# Binder mutations against the flagellar protein FlgN

The target was the flagellar protein FlgN from Schekmanbacteria bacterium.

Target sequence: MNDNRLKLISQKVQLYQKIQDIASEERKEAARSNYTRILFLQEMRQQILNQIEKLDKTIETQSKDKQGVGGKKFKSKEESEAQGKVISLIKNILKIDEETLKVVNAHRDETLKKIKSIGDAKKQIEGYGGKKVKKSKIIDGSI

Starting minibinder sequence: NIEEELMLLKKLLKYLAGNAERFKKIAQKFKPDAYGGPGEIEEIEKRMKKLMKRIAPIIAELEEEIEEVEEEIKKEE

Structure prediction before any mutation:
């Protein structure tokens, strides 16, 4: 009847699901170069990670109050399944974050090319004494 | 402006690395034989280390690039 441990683990699964949803949104926003939105989403993720850490501390404390002997404190089938979901969610979140890193790094590469182009154009103008060179519109190759 | 964009990118990369580190600490609390076997936890740790290893040099390069842009701005002041 008193299945408080499973309730806490189930809450943890829901929190990791929220993190996965946030990570997926960050991946979409990375493709749109909306980094301000991604940083806001990251702040939300940190709050959820803090809640997960609180849950883990509570779960740990409850495990300590068991004698560990005679009681079936190992795990139920339901607890094992919920922890398996947590592992699967973490793996998915990491995969999504790896994809986000790829996009962010590609954007960094493009930004560096823009900086070099501007520098080269300034050198050409300064040598000629002419007017500014308009920056080419940045057309992302991903289009 | 470009400096702001580079600083946003750096901040995002720091979050991604920090998230991987937090997951690594969480994964280290799972017992190898309890929740999906040792291979699952090892895979998670490997992916986290790989992600952090990829991010660190990118952050270092961004810090240099930001310093260069900041020096150009100061020169114009």
């Amino acid at each position: 009847m008193n299945d408080n441990r499973l309730k806490l683990i189930s809450q943890k699964v829901q929190l990791y699901q929220k993190i996965q949803d946030i990570a997926s949104e960050e991946r979409k926003e990375a493709a749109r170069s909306n980094y301000t939105r991604i940083l806001f989403l990251q702040e939300m993720r940190q709050q959820i990670l803090n809640q997960i850490e609180k849950l883990d501390k509570t779960i740990e404390t409850q495990s300590k109050d068991k004698q560990g002997v005679g009681g079936k404190k190992f795990k139920s089938k339901e607890e094992s399944e919920a922890q398996g979901k947590v592992i699967s969610l973490i793996k998915n979140i990491l995969k999504i974050d790896e994809e986000t890193l790829k996009v962010v790094n590609a954007h960094r590469d493009e930004t560096l090319k823009k900086i070099k182009s501007i520098g080269d154009a300034k050198k050409q103008i300064e040598g000629y004494g002419g007017k500014k060179v308009k920056k080419s519109k940045i057309i992302d190759g991903s289009i | 402006n470009i400096e702001e964009e580079l600083m946003l990118l750096k901040k995002l990369l720091k979050y991604l690395a920090g998230n991987a580190e937090r997951f690594k600490k969480i994964a280290q609390k799972f017992k190898p034989d309890a929740y999906g076997g040792p291979g699952e936890i090892e895979e998670i740790e490997k992916r986290m280390k790989k992600l952090m290893k990829r991010i660190a040099p990118i952050i270092a390069e961004l810090e240099e690039e930001i310093e260069e842009v900041e020096e150009e701005i100061k020169k114009e002041e």

All structures and binding outcomes described here were predicted by computer rather than measured.

## Trial 1: L8P/I41A

Predicted affinity decreased with L8P/I41A, so the starting design remained the incumbent, the best so far and the basis for the next trial. In the binder's first helix, Leu8 had contacted target Tyr35 and Leu39, whereas proline reached only Tyr35. In the second helix, Ala41 gave up the contact with target Ile87. Binder Glu5 also lost its hydrogen bonds to target His107 and Thr111, perhaps because proline disturbed the helix, although neither mutation was tested alone.

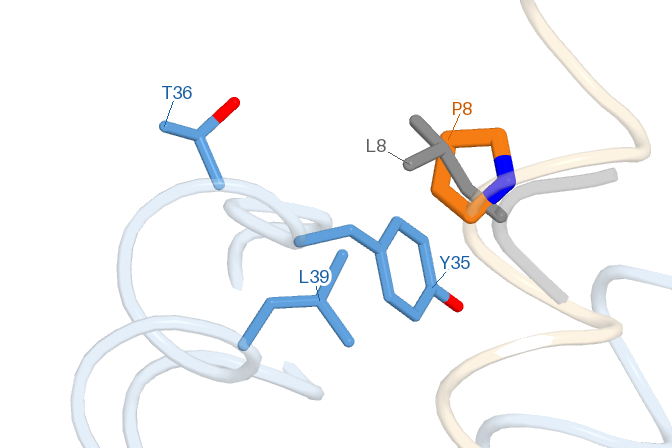
L8P beside target Tyr35 and Leu39, with the old side chain gray, the new one orange and target residues blue. Dashes in these pictures mark polar contacts in a single prediction; the description keeps to bonds found in a majority of the models.

## Trial 2: E5L/N19H

E5L/N19H was predicted to be harmless and was not kept. In the first helix, Leu5 traded hydrogen bonds for packing against target Tyr35 and Thr111. His19 retained a hydrogen bond to target Gln46, lost the one to Gln42, and lay against Gln42, Arg45 and Leu49. New packing may have offset the lost polar contacts.

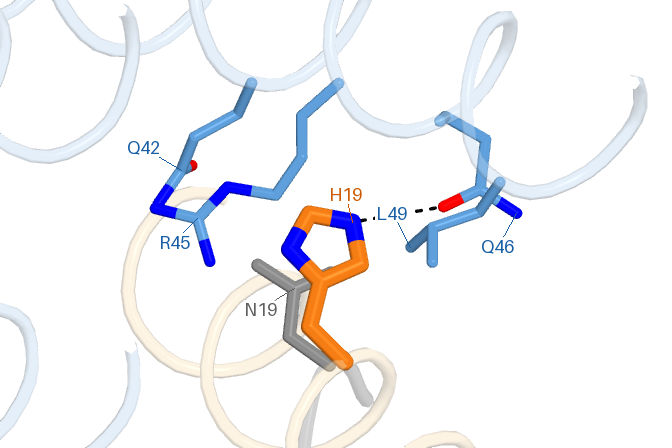
N19H among target Gln42, Arg45, Gln46 and Leu49.

## Trial 3: R47S/I55Y

The R47S/I55Y variant was expected to be a much weaker binder. In the second helix, Ser47 lost arginine's salt bridge to target Glu98. Tyr55 still met target Leu101, but binder Leu16 and Leu51 no longer did, suggesting that the bulky ring disrupted a shared hydrophobic cluster. Either mutation could have contributed.

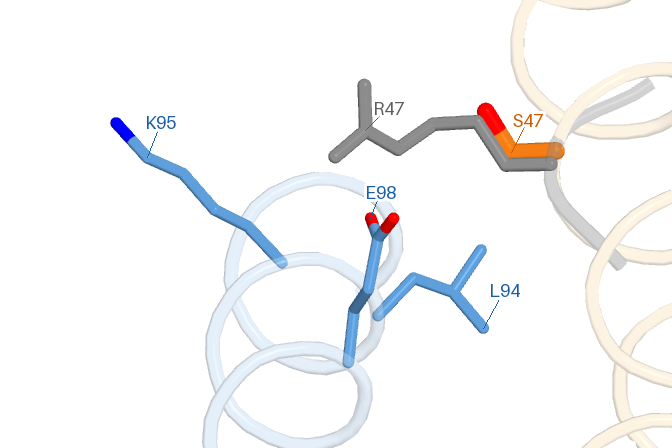
R47S near target Leu94, Lys95 and Glu98.

## Trial 4: N19A/E76D

N19A/E76D left predicted affinity essentially unchanged, and the incumbent stood. Ala19 could not reproduce asparagine's hydrogen bonds to target Gln42 and Gln46, while Asp76, near the binder's C-terminus, lost the salt bridge to target Lys122. These links appeared dispensable, though new contacts from the binder's loop may have compensated.

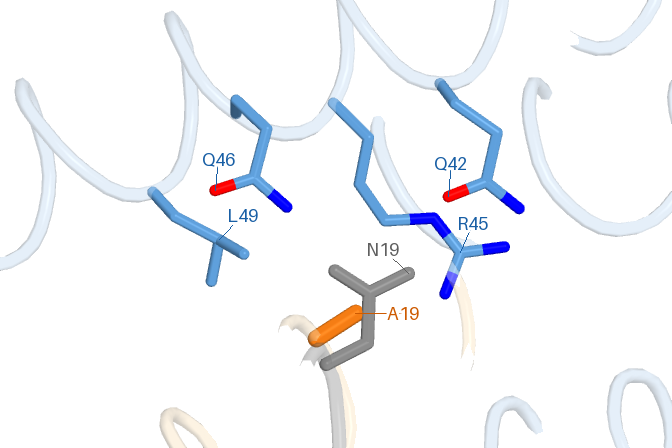
N19A facing target Gln42, Arg45, Gln46 and Leu49.

## Trial 5: E76D

Alone, E76D was also predicted to be neutral and was set aside. This time the shorter acid preserved the salt bridge to target Lys122. Similar outcomes with and without that bridge suggested that it contributed little.

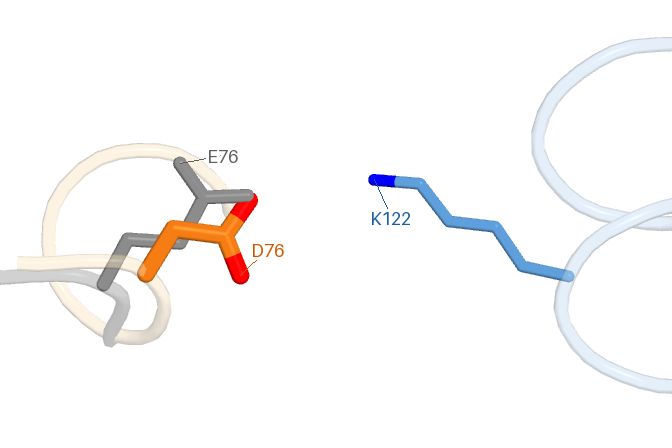
E76D beside target Lys122.

## Trial 6: L16A

L16A was predicted to diminish binding sharply. From the middle of the first helix, Leu16 had rested against target Asp97 and Leu101; alanine merely grazed Gln42. Binder Asn19 also lost its hydrogen bond to that glutamine. Removing most of the hydrophobic side chain probably left a cavity at the centre of the interface.

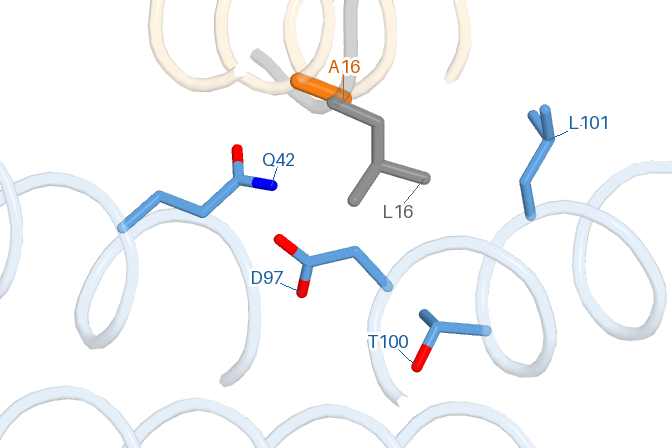
L16A with target Gln42, Asp97, Thr100 and Leu101.

## Trial 7: Y35L/I58H

Y35L/I58H was expected to reduce affinity. In the binder's loop, Leu35 settled against target Gly84 and Ile87, where tyrosine had made only glancing contacts. In the second helix, His58 gained a hydrogen bond to target Arg108 but lost isoleucine's contact with Asn105. A polar ring may fit that spot less well, but the two effects could not be separated.

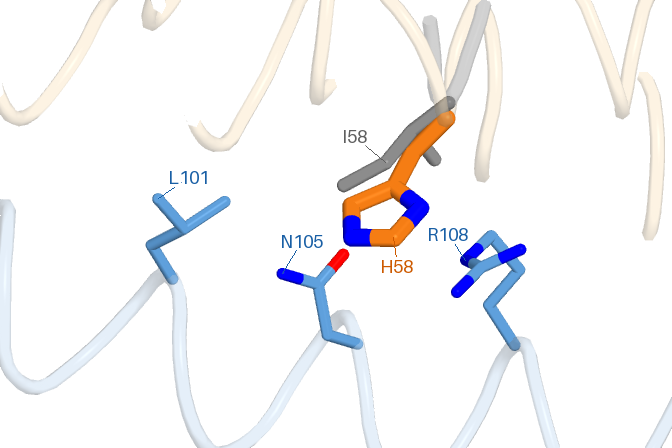
I58H near target Leu101, Asn105 and Arg108.

## Trial 8: L12K/Y15K

Predicted affinity decreased steeply with L12K/Y15K, and the variant could not be placed reliably on the target. In the first helix, Leu12 had engaged target Tyr35, Ile38 and Val104, while Tyr15 had covered target Leu39, Gln42 and Gln46. Burying charge against this largely nonpolar patch was a plausible cause, though no trustworthy new contacts were available to confirm it.

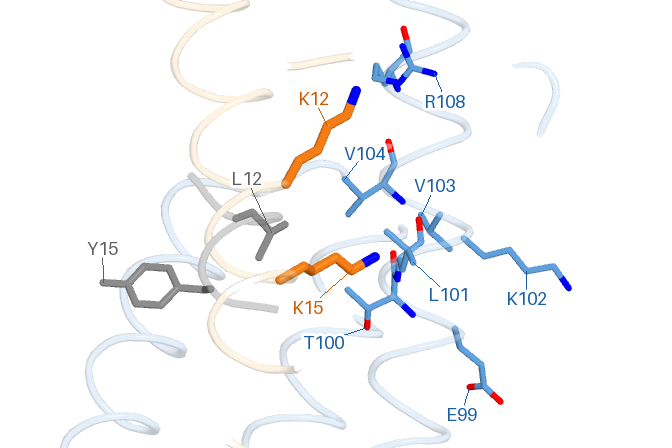
L12K/Y15K overlaid on the incumbent's pose, with target Glu99 through Val104 and Arg108.

## Trial 9: L6V/L51V

The pair L6V/L51V was predicted to be harmful. Binder Leu6 had contacted target Thr111, and Leu51, on the other helix, had contacted target Glu98 and Leu101. Both valines scarcely reached those partners. Their shorter side chains probably loosened the packing, and new contacts with target Lys114 did not make up the difference.

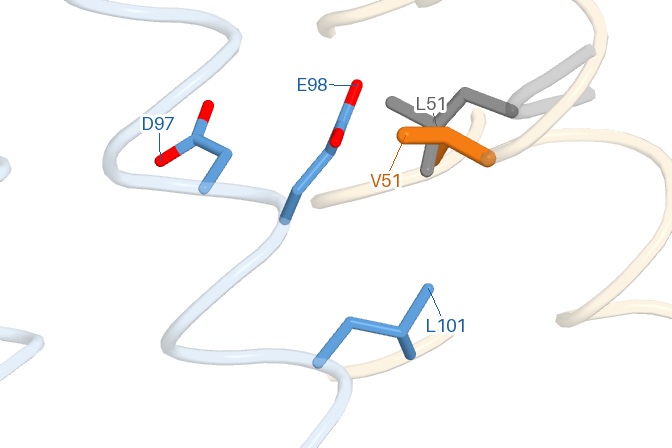
L51V opposite target Asp97, Glu98 and Leu101.

## Trial 10: A34Q

A34Q had little effect on predicted binding and was not retained. Alanine had brushed target Ser80, and glutamine only skimmed Lys75, consistent with a loop position at the margin of the interface.

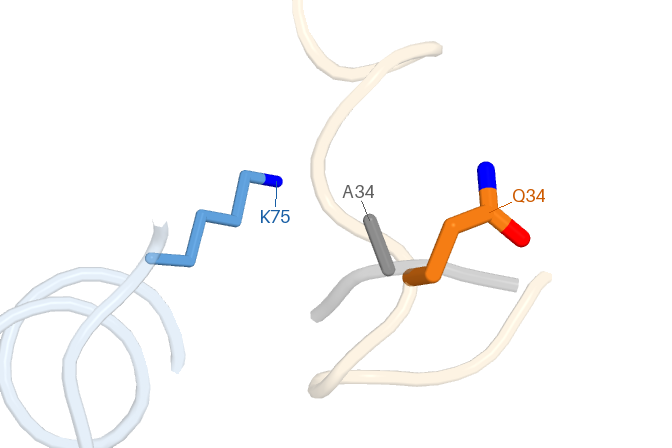
A34Q near target Lys75.

## Trial 11: F23M

The F23M variant was expected to bind about as well as the incumbent, which stayed in place. In the first helix, Phe23 had occupied a pocket formed by target Tyr16, Leu49, Ile90, Ile93 and Leu94. Methionine held only Ile93 and Leu94, so a flexible hydrophobic chain apparently sufficed without the ring.

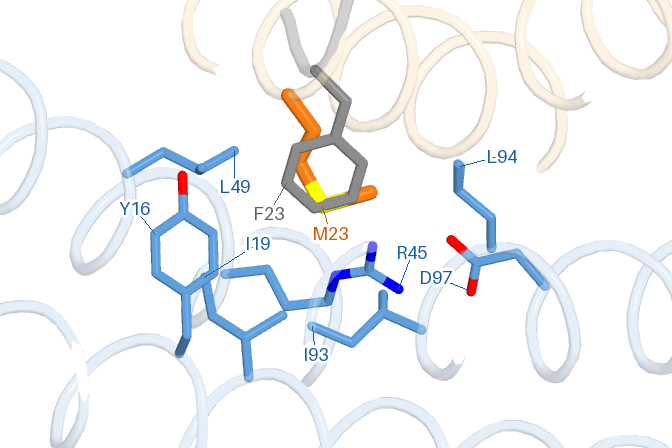
F23M among target Tyr16, Leu49, Ile93 and Leu94.

## Trial 12: Y35F/E61Q

Y35F/E61Q was predicted to be harmless but did not displace the incumbent. The loop's Phe35 made closer contact with target Gln83 and Ile87. In the second helix, Gln61 replaced a salt bridge to target Arg108 with a hydrogen bond, suggesting that a neutral polar partner could serve there.

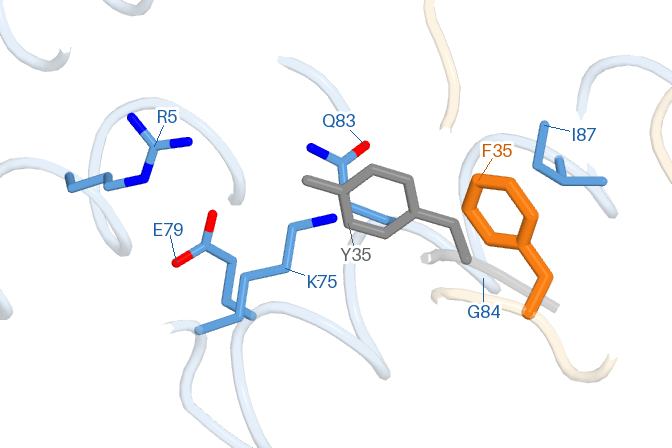
Binder mutation Y35F near target Lys75, Gln83, Gly84 and Ile87.

## Trial 13: L12V

L12V was predicted to boost binding, and this variant became the incumbent. Valine kept leucine's contacts with target Tyr35, Ile38 and Val104 and added Leu39, while binder Glu5 gained packing against target Thr111. The compact, branched side chain may have seated the first helix better while, unlike lysine, keeping the patch nonpolar.

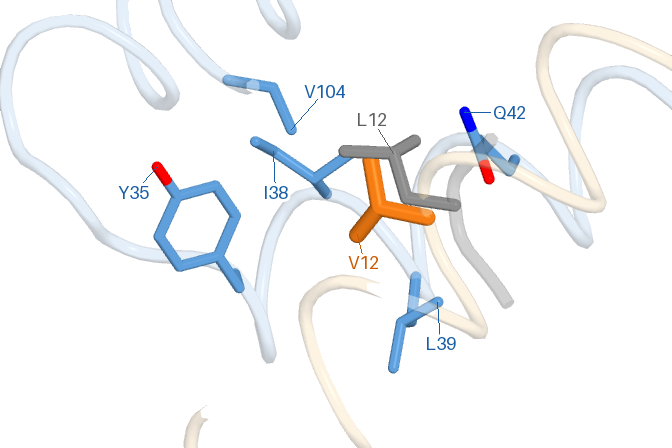
L12V among target Tyr35, Ile38, Leu39 and Val104.

## Trial 14: Y15Q/E68V

Adding Y15Q/E68V barely altered predicted affinity, and neither mutation was kept. Gln15 still touched target Gln42 but gave up tyrosine's packing with Leu39 and Gln46 and its hydrogen bond to Glu43. Position 68, in the second helix, had no persistent target contact before or after. The broad footprint of Tyr15 thus seemed unnecessary.

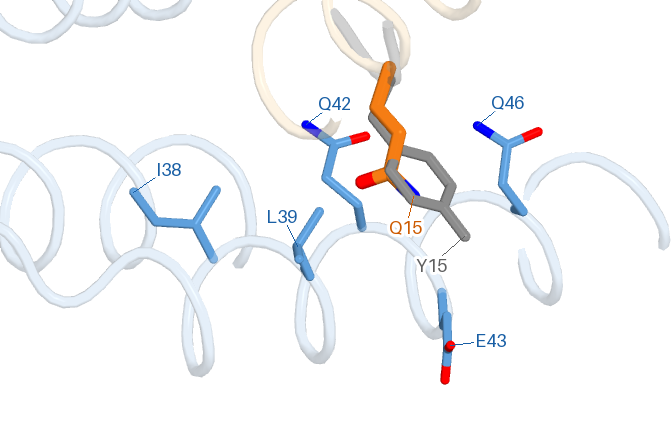
Y15Q facing target Leu39, Gln42, Glu43 and Gln46.

## Trial 15: I55L

I55L produced what was expected to be a weaker binder. Both isomers contacted target Leu101, and the only loss was a distant one, between binder Tyr35 and target Ser80. The contacts did not readily explain the result, although isoleucine's shape may matter here.

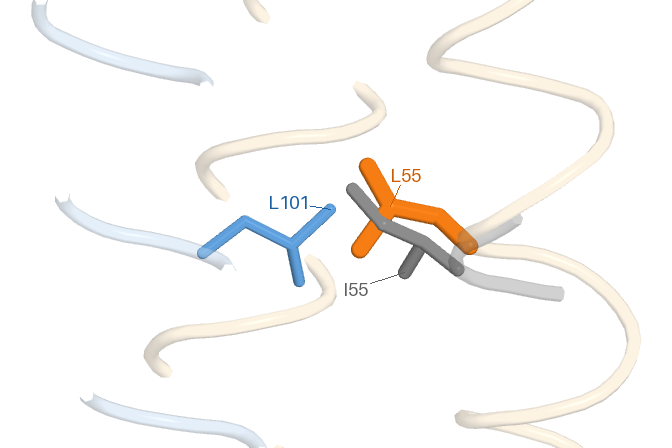
I55L beside target Leu101.

## Trial 16: G18K/I44L

G18K/I44L was expected to enhance affinity, and both mutations joined L12V in the incumbent. In the first helix, Gly18 had lacked a stable contact, whereas lysine lay against target Gln46; lysine also generally favors a helix more than glycine does. In the second helix, Leu44 kept isoleucine's partners, target Ile90 and Lys91. Added contact, helix stability or a better fit at position 44 could each have contributed.

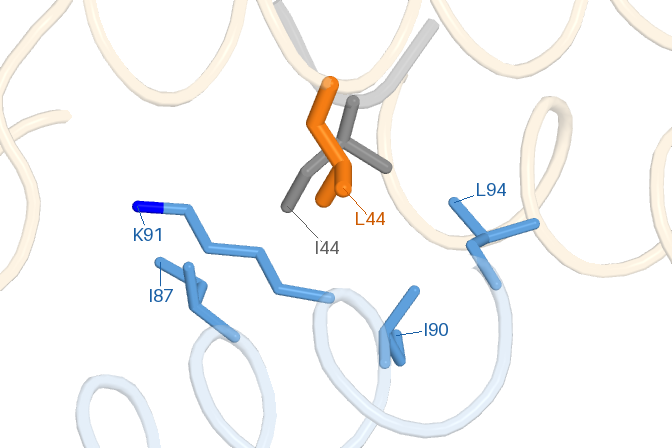
I44L among target Ile87, Ile90, Lys91 and Leu94.

## Trial 17: D33E/I55T

With D33E/I55T, predicted affinity decreased. In the loop, Glu33 lost the salt bridge that aspartate had made to target Lys75. Thr55 still contacted target Leu101 but brought a hydroxyl group to a hydrophobic contact. This agreed with a preference for isoleucine at position 55, though the lost bridge might also have mattered.

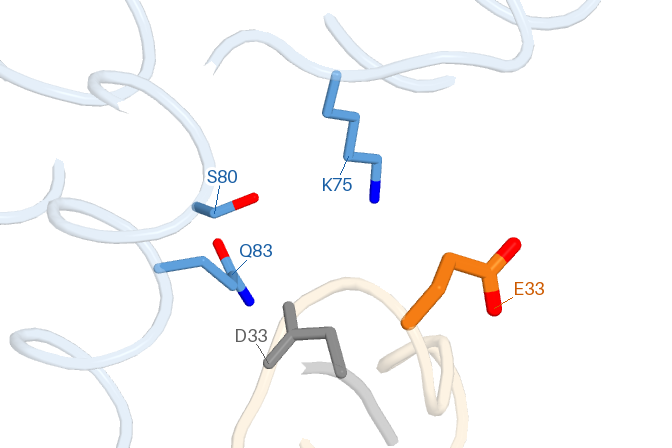
D33E near target Lys75, Ser80 and Gln83.

## Trial 18: R47M

R47M was predicted to be neutral and was not adopted. Methionine exchanged the salt bridge to target Glu98 for packing along Lys91, Leu94 and Lys95, while binder Arg54 took over the pairing with Glu98. A long side chain here apparently did not need a charge.

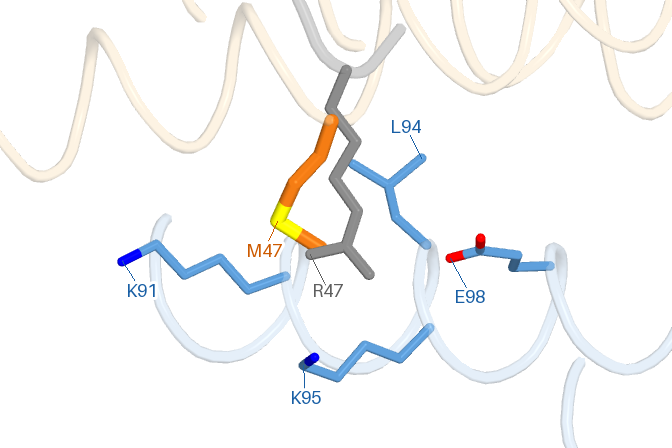
R47M alongside target Lys91, Leu94, Lys95 and Glu98.

## Trial 19: Y15N

Predicted affinity held steady with Y15N, leaving the incumbent unchanged. Asn15 lost tyrosine's contacts with target Leu39, Glu43 and Gln46 but formed a hydrogen bond to Gln42, as did the backbone of binder Val12, while binder Asn19 lost its own. This polar region appeared able to rearrange at little cost.

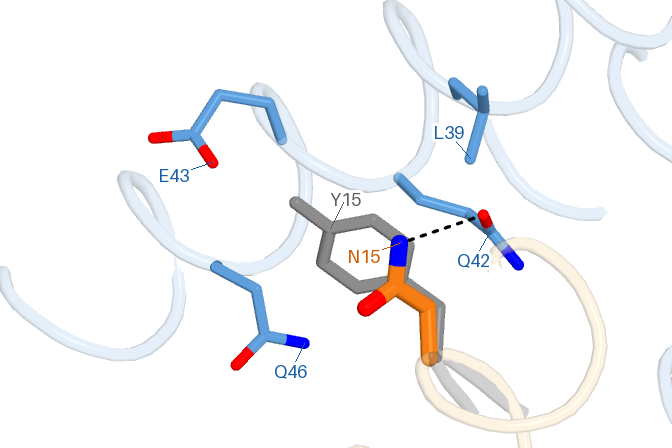
Y15N facing target Leu39, Gln42, Glu43 and Gln46.

## The final design and the preferences of FlgN

The best design carried L12V/G18K/I44L. It had a confidently modelled interface and was expected to be a much stronger binder than the starting design.

Final sequence: NIEEELMLLKKVLKYLAKNAERFKKIAQKFKPDAYGGPGEIEELEKRMKKLMKRIAPIIAELEEEIEEVEEEIKKEE

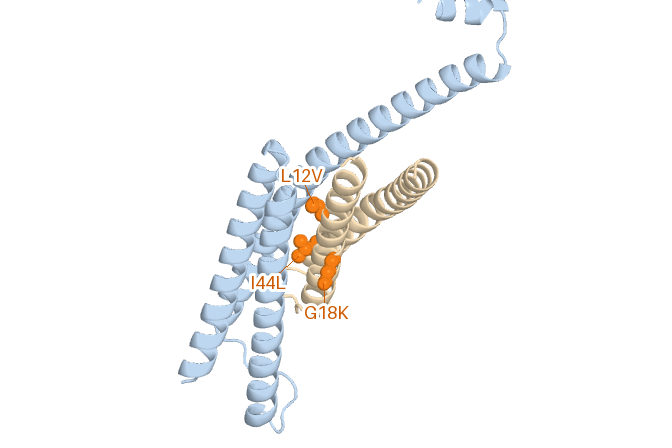
The final complex, with the target pale blue, the binder pale orange and the side chains changed by L12V/G18K/I44L as orange spheres.

The predictions favored closely fitted hydrophobic side chains around target Leu101. The evidence was clearest for binder Leu16 and Ile55, each mutated alone; support for Leu51, and for Leu6 and Ile58 further along the interface, came only from paired mutations. Position 12 favored a compact valine against target Tyr35, Ile38 and Leu39, and Lys18 and Leu44 were favored as a pair. Position 23 accepted either phenylalanine or methionine.

Polar contacts were generally more forgiving, with positions 5, 15, 19, 47, 61 and 76 each tolerating a substitution. The predictions argued against truncating Leu16 or replacing Ile55 and, less certainly, against proline in the first helix or shortened hydrophobic contacts at positions 6, 41 and 51. They also strongly disfavored placing lysines together at positions 12 and 15, over the target's nonpolar patch.